A phenylalanine stands out from a helix of the target, the omega subunit of DNA-directed RNA polymerase from Planctomycetota, and side chains from several helices of a 93-residue minibinder gather around its ring. All structures and outcomes here are computed, so each verdict on binding describes a predicted interface that no experiment has tested.

The target sequence: MYEELKDDALIDKVGGRFKLSTLIQKRLVALMKGAPPLVDLDTKDRIQIVLREIMEDKIYLDLGGNVRTVADRSDQPPPSLSSL

The starting binder: PSLRDELRAAFDDPSRVGNAKAKMIELVKAAGSPKELAETLLSINDTLDAVLAEYDDKGMNVADTAEELGDFVGALAKQNGLSPDEIMFLKNQ

A model of the two together, with the target as the first chain:
Amino acid sequence: MYEELKDDALIDKVGGRFKLSTLIQKRLVALMKGAPPLVDLDTKDRIQIVLREIMEDKIYLDLGGNVRTVADRSDQPPPSLSSL
Amino acid sequence: PSLRDELRAAFDDPSRVGNAKAKMIELVKAAGSPKELAETLLSINDTLDAVLAEYDDKGMNVADTAEELGDFVGALAKQNGLSPDEIMFLKNQ
Repeated sequence: MYEELKDDALIDKVGGRFKLSTLIQKRLVALMKGAPPLVDLDTKDRIQIVLREIMEDKIYLDLGGNVRTVADRSDQPPPSLSSL
Repeated sequence: PSLRDELRAAFDDPSRVGNAKAKMIELVKAAGSPKELAETLLSINDTLDAVLAEYDDKGMNVADTAEELGDFVGALAKQNGLSPDEIMFLKNQ
């Protein structure tokens, strides 16, 4: 079991368990298709990479349900749901 | 067959994606209250992620199937009048 999933910290950051599950799912798909990881982890485990990306506020779900990244957002200001 | 079995079958053979979708519909129809529906949709999405994790070593071979199934779960939630935020609120009531 991933350490990051053992408490509610990521759920609270993202705003709900369903939103967290969806963000993980969509980011996993993107990494499988060749998107570059946004964190420097010594692992090949894509789930651990995604969880770290969420914890470091590198990715979020936009209003359309699309995964956005700080690396992609030359045209977007908000990097995470908790940022104001 | 369980949702987990249908999901594995779909990842092994994308022509079987429809069977996984049918199982998701069956589970949603069995929910008898808004709270049960929200719990069911959460469980479906969590199960999809868990099975997808079993296929991490297949990479791109399963990515399109996972995307299609994930979009379908989102569509089921919207079709039943629930957004991701509403699922959280209903579960906590």

Each mutant is made from, and compared with, the parent sequence, meaning the best design up to that point.

## Aspartate at 45

What happens when N45D puts a charge on the binder's third helix?

The result is a large predicted loss. N45 lies against target F18 and S21 and hydrogen-bonds to S21, T22 and Q25. The mutant cannot be placed reliably, so its contacts are unknown, but a partly buried carboxylate may be a poor substitute for an amide that can donate hydrogen bonds.

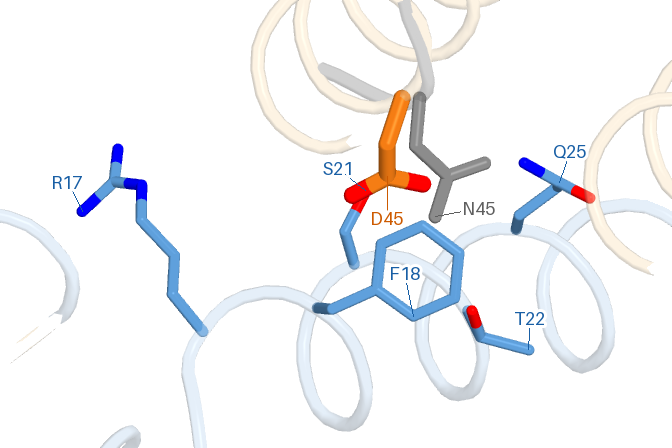
N45D laid onto the parent's pose, with the old side chain gray, the new one orange, and target R17, F18, S21, T22 and Q25 blue. Here and below, any dashes link polar atoms that lie close in one sampled model; a bond that most other predictions lack is treated as absent in the text.

## Leucine at 62

How does V62L, in the loop between binder helices 3 and 4, fare?

The calculation strongly disfavors it. V62 rests against target M32, and the mutant has no trustworthy docked arrangement. Leucine branches farther from the backbone than valine and might fit this loop poorly, though no contacts are available to confirm that.

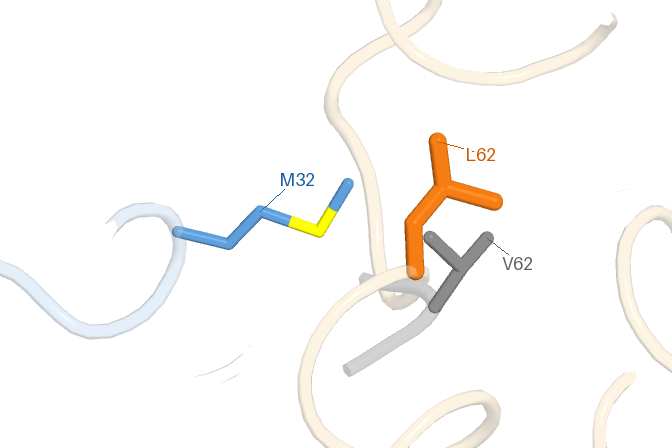
V62L beside target M32.

## Alanine at 45

What does trimming the binder's asparagine with N45A do?

It is expected to hurt badly. Alanine cannot make the side-chain hydrogen bonds to target S21, T22 and Q25, and the binder's position becomes uncertain. This particular parent sequence seems to depend on those bonds.

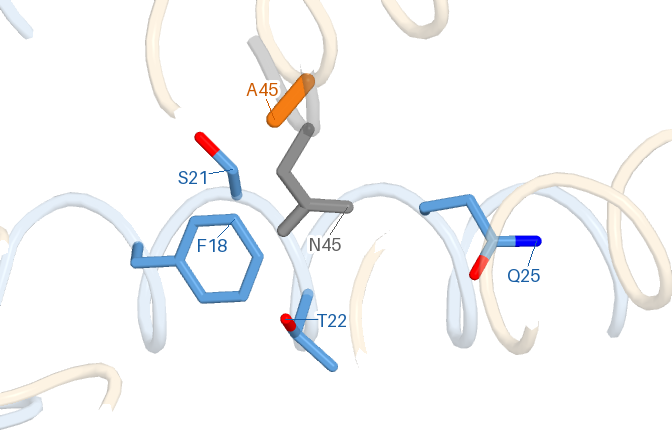
N45A with target F18, S21, T22 and Q25.

## Tyrosine at 41, valine at 63

What follows from making L41Y and A63V together?

The pair is predicted to destabilize the complex severely. In the parent sequence, L41 only grazes target F18, while A63 sits against target M32 and K33. Both mutations add bulk, but with no dependable model of the complex and both made at once, neither can be singled out.

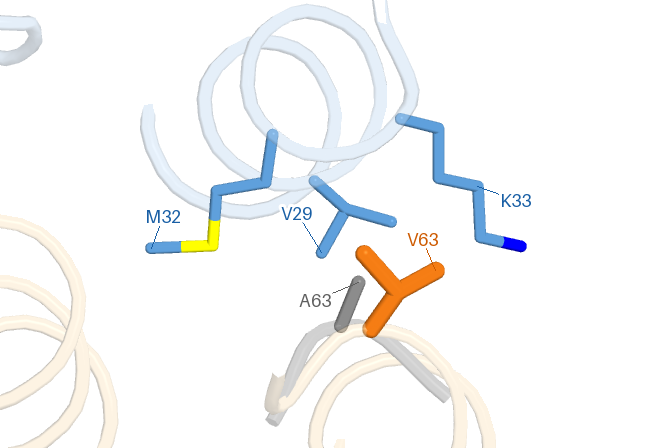
A63V laid onto the parent's pose, near target V29, M32 and K33.

## Phenylalanine at 63, glutamate at 84

How does the binder respond to A63F with P84E?

A large loss is predicted. A63 meets target M32 and K33, and P84, in binder helix 5, lies against target F18 and K19. The mutant's placement is unresolved, leaving open whether the new ring, the new charge or both are responsible. The starting binder remains the parent sequence.

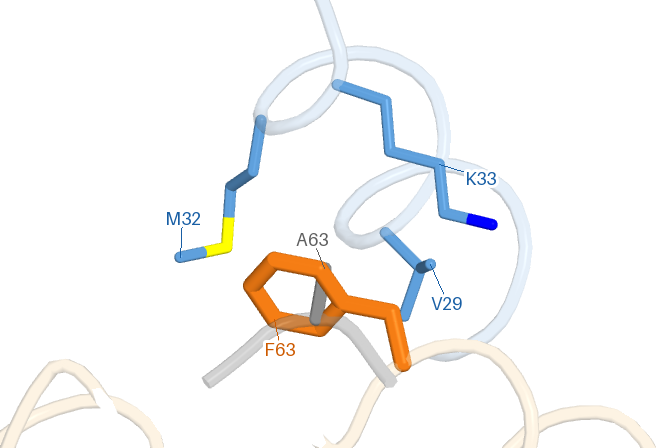
A63F near target V29, M32 and K33.

## Arginine at 57

What comes of reversing a charge on helix 3 with D57R?

The calculation favors it, and R57 joins the parent sequence. Neither side chain holds a consistent contact with the target in this comparison. Next door, binder D56 is no longer close to the like-charged target D45, though it also loses a backbone hydrogen bond to target R46. Less repulsion near D45 is a plausible reason for the gain.

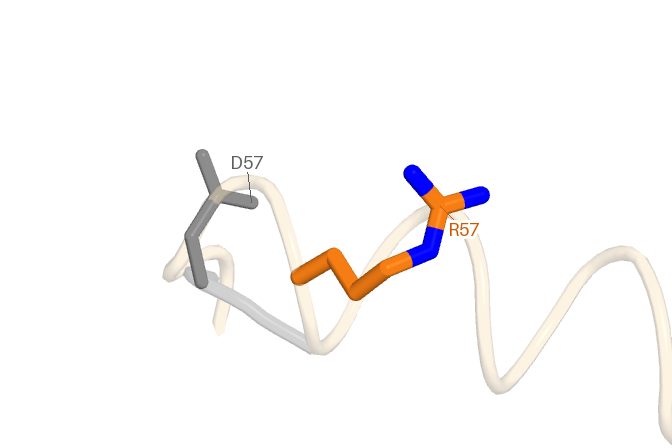
D57R with the old binder laid onto the new pose and no target residue near enough to draw.

## Leucine at 49

How does D49L, a swap from acidic to hydrophobic in helix 3, turn out?

It brings a predicted gain and is carried forward. D49 touches target S21 and Q25 and hydrogen-bonds to Q25. Leucine gives up that bond but keeps both neighbors and also reaches target L5 and I24, which suggests that this spot suits a nonpolar side chain.

The surroundings adjust too. Binder N45 trades its hydrogen bond to target Q25 for one to the backbone of target F18. Q25 parts from binder L48, but meets L52 and hydrogen-bonds to the backbone of binder A66.

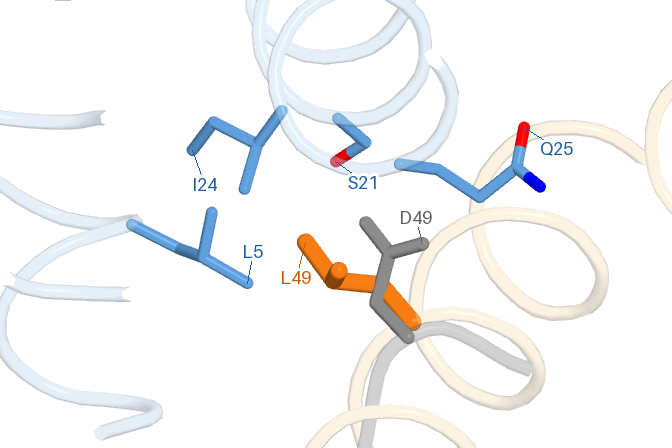
D49L among target L5, S21, I24 and Q25.

## Glutamate at 46, isoleucine at 53

What do two longer side chains on helix 3, D46E and A53I, do?

Together they are predicted to stabilize the complex, and both enter the parent sequence. E46 keeps the salt bridge to target R17 and also touches target M1. I53 stays against target I47, as alanine does, and contacts Y2 in place of M1. Fuller coverage of the target's N-terminal end may be the benefit, but the credit cannot be divided.

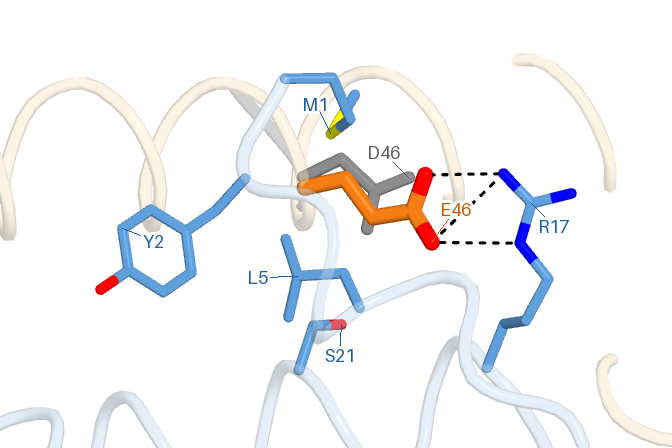
D46E with target M1, Y2, L5, R17 and S21.

## Lysine at 88

What is the effect of M88K in helix 5?

The prediction hardly moves, and M88 stays. Methionine lies over the target's loop residues G15 and G16, whereas lysine finds no lasting partner. That contact with the glycines appears to contribute little.

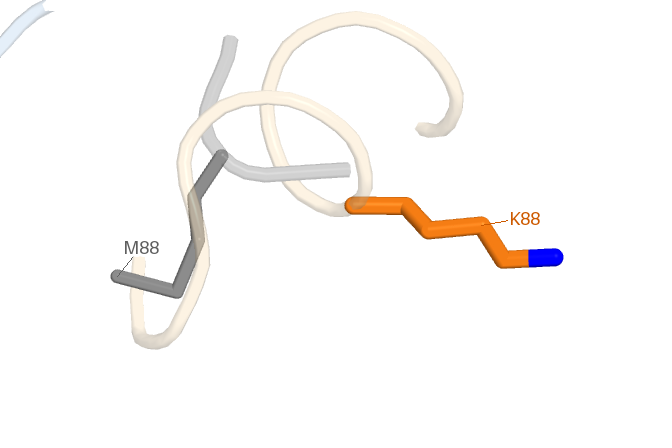
M88K with the old binder laid onto the new pose and no target residue within drawing range.

## Isoleucine at 62

How does the binder's loop take V62I?

The calculation is indifferent, so valine is retained. V62 now only brushes target M32, and isoleucine makes fuller contact. Binder D56 also meets M32, and binder E67 meets target V29, with no net benefit. Isoleucine's valine-like branching may explain why it is tolerated, although leucine was tried in a different parent sequence.

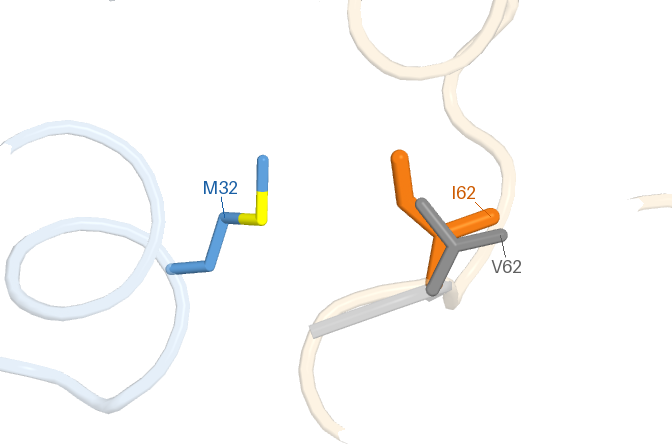
V62I beside target M32.

## Lysine at 46

What happens when E46K reverses the charge facing target R17?

Predicted binding is about the same, and E46 is kept. Lysine loses both the salt bridge to R17 and the contact with target M1, and picks up nothing stable. Those interactions seem dispensable here, perhaps because water competes well for an exposed ion pair.

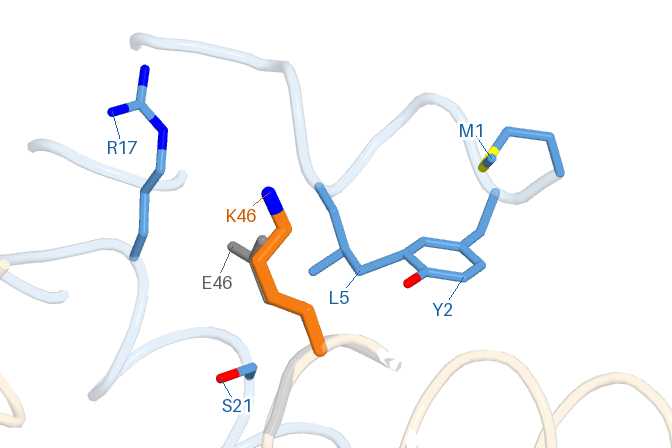
E46K with target M1, Y2, L5, R17 and S21.

## Tryptophan at 63

What does the much larger side chain of A63W do to the complex?

It is expected neither to help nor to hurt, and is not adopted. Tryptophan lies against target M32 and K33, just as alanine does. Binder E67 gains contact with target V29, while binder I53 leaves target Y2 and binder D64 loses its salt bridge to K33. There is evidently room for bulk, but no reward.

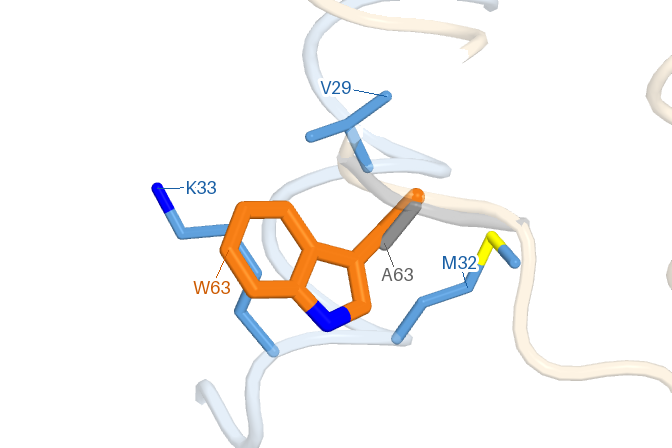
A63W near target V29, M32 and K33.

## Valine at 91

How does K91V, which removes a charge from helix 5, compare?

This mutation is expected to help, and it becomes part of the parent sequence. Neither lysine nor valine stays in touch with the target, so the effect is presumably indirect. Nearby, binder M88 leaves target G15 and settles against R17 and F18. That repacking, or less positive charge near a basic stretch of the target, could account for the gain.

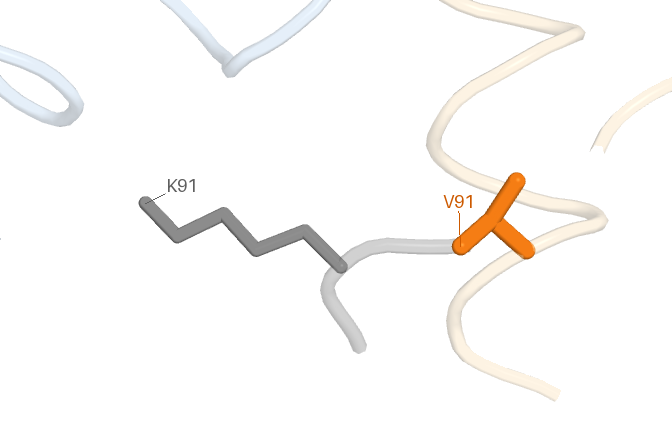
K91V with the old binder laid onto the new pose and no target residue close enough to show.

## Valine at 63

What does A63V do by itself?

No clear change is predicted, and alanine remains. Valine keeps the contacts with target M32 and K33, and binder D56 gains one with M32. The salt bridges from binder D64 to target K33 and from binder D71 to target K26 disappear. The result casts suspicion on L41Y in the earlier pair, but the parent sequence has changed too much to be sure.

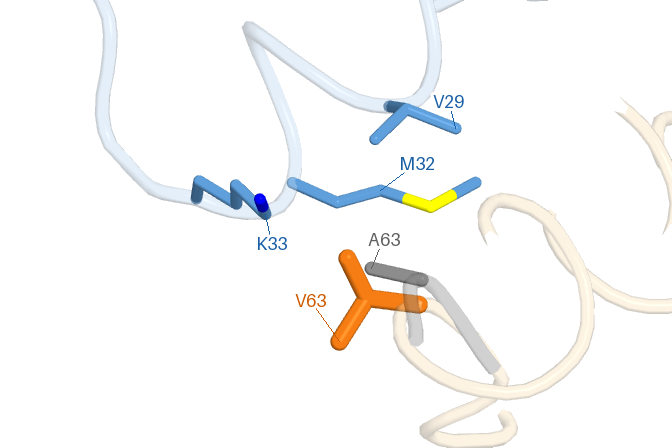
A63V near target V29, M32 and K33.

## Alanine at 45, in another background

How does N45A fare in the current parent sequence?

This time the calculation rates it about level with the parent, which keeps N45. Alanine still touches target F18 but loses the hydrogen bonds to that residue's backbone and to target S21 and T22. The same mutation causes a large predicted loss in the starting binder, so the mutations adopted since then appear to make the interface less reliant on these bonds.

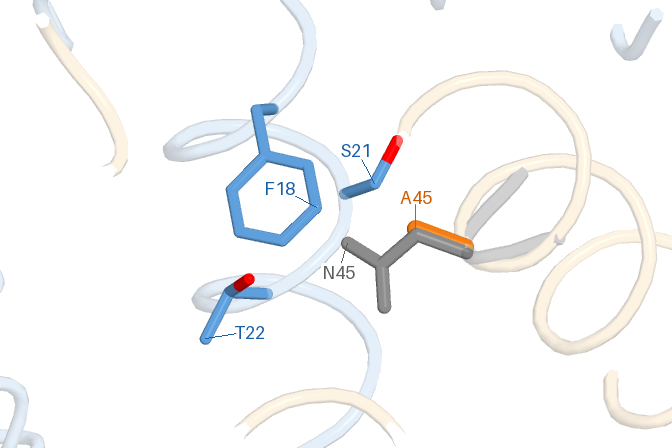
N45A with target F18, S21 and T22.

## Serine at 61

What results from shortening a loop side chain with N61S?

The predicted effect is neutral, and the parent sequence stands. N61 makes only glancing contact with target M32, and serine makes none that persists, so there is probably little to lose.

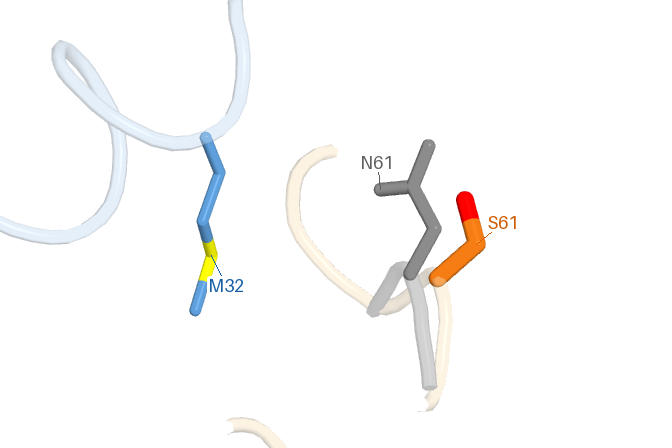
N61S near target M32.

## Tyrosines at 60 and 70

What do M60Y in the loop and G70Y in helix 4 do together?

They give neither a predicted gain nor a loss, and are not kept. Y60 drops methionine's faint contact with target M32. Y70 spreads across target Q25, K26 and V29, where glycine just skims Q25.

Target Q25 also gains hydrogen bonds with binder N45 and contact with binder L48. In exchange, the binder loses the hydrogen bonds from N45 to target S21 and from the A66 backbone to Q25, along with the salt bridge from D71 to target K26. These changes may simply cancel.

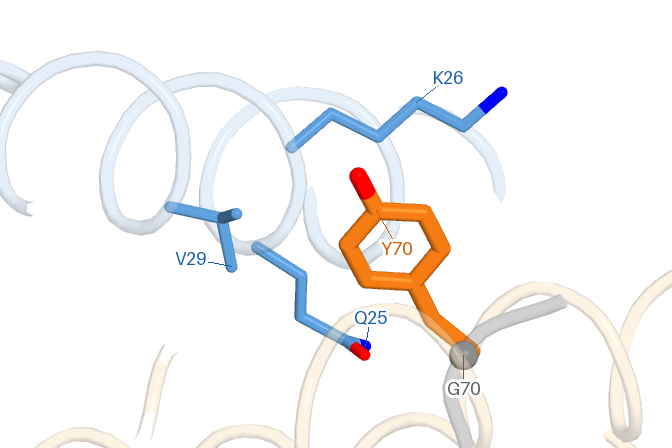
G70Y with target Q25, K26 and V29.

## Phenylalanine at 61

How does an aromatic ring in the loop, N61F, perform?

The complex is predicted to be about as stable as before, so N61 stays. Phenylalanine rests against target M32, which asparagine scarcely reaches. As with V62I, more contact with this methionine brings no evident advantage.

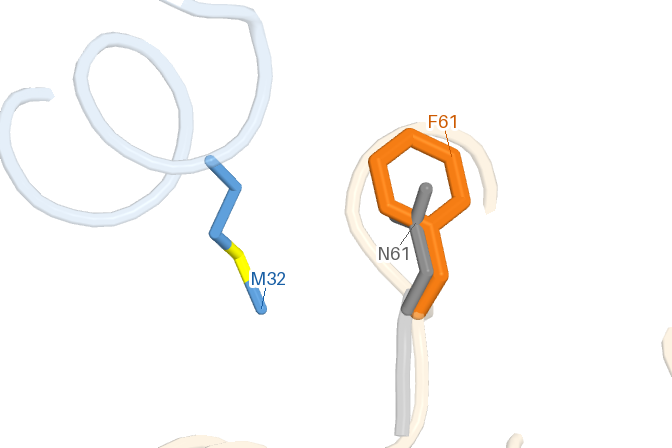
N61F beside target M32.

## Isoleucine at 52, tyrosine at 63

What is the outcome of combining L52I with A63Y?

The calculation finds little difference, and neither is carried forward. L52 spans target Q25, L28 and M32, while isoleucine holds only Q25. Y63 keeps alanine's contacts with target M32 and K33. Binder D56 gains M32, but binder D64 loses its salt bridge to K33 and binder A66 its backbone hydrogen bond to Q25. Each mutation could be harmless, or one could offset the other.

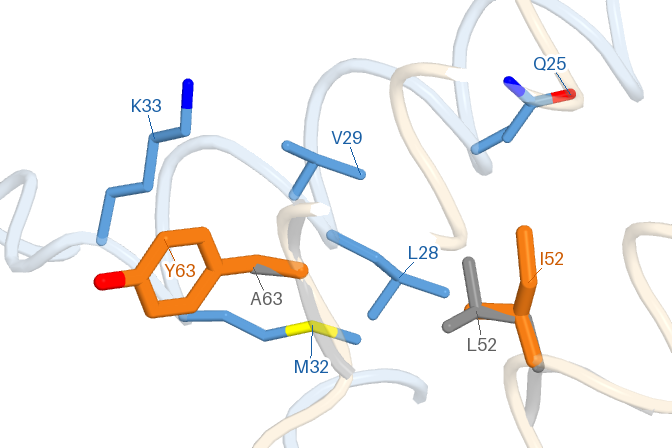
L52I and A63Y with target Q25, L28, V29, M32 and K33.

## The resulting binder

The best design carries D46E, D49L, A53I, D57R and K91V, and the calculation strongly favors it over the starting binder. Its interface is modelled with confidence. In this model, binder R57 does reach the target, lying against Y2, hydrogen-bonding to it and forming a salt bridge with D45.

Its sequence: PSLRDELRAAFDDPSRVGNAKAKMIELVKAAGSPKELAETLLSINETLLAVLIEYDRKGMNVADTAEELGDFVGALAKQNGLSPDEIMFLVNQ

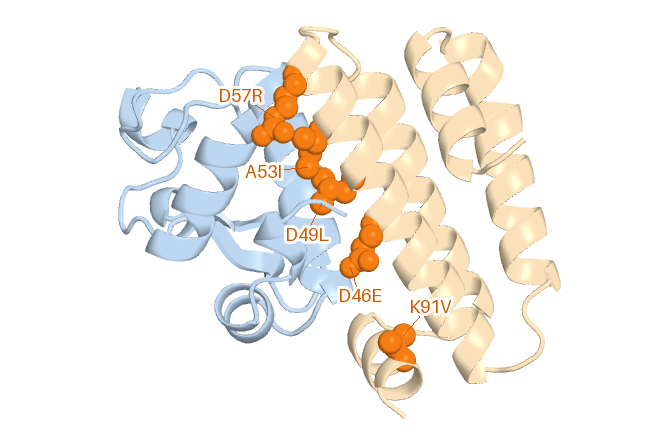
The whole final complex, with the target pale blue, the binder pale orange and the side chains that differ from the start as orange spheres.

## What does this target want from a binder?

The predictions favor an interface built on a largely hydrophobic face of binder helix 3. Leucine is preferred to aspartate at 49, where it reaches target L5 and I24. Binder L52 covers target L28 and M32, and I53, favored together with E46, meets target Y2 and I47. At 57, near target D45, arginine is preferred to aspartate.

Target F18 is enclosed by binder L42, N45, P84, I87 and M88, and valine is favored over lysine at nearby position 91. Asparagine is the safest choice at 45, where it hydrogen-bonds to target S21 and T22, with alanine tolerated only in the improved background. Acidic binder residues at 46, 64 and 71 pair with target R17, K33 and K26, although mutants lacking these salt bridges show little predicted cost.

The changes to avoid, at least in a binder like the starting one, are aspartate or alanine at 45, leucine at 62, and the pairs L41Y with A63V and A63F with P84E. Larger side chains at binder positions 60 to 63 and 70 can add contacts around target V29 and M32, but the predictions give no reason to prefer them.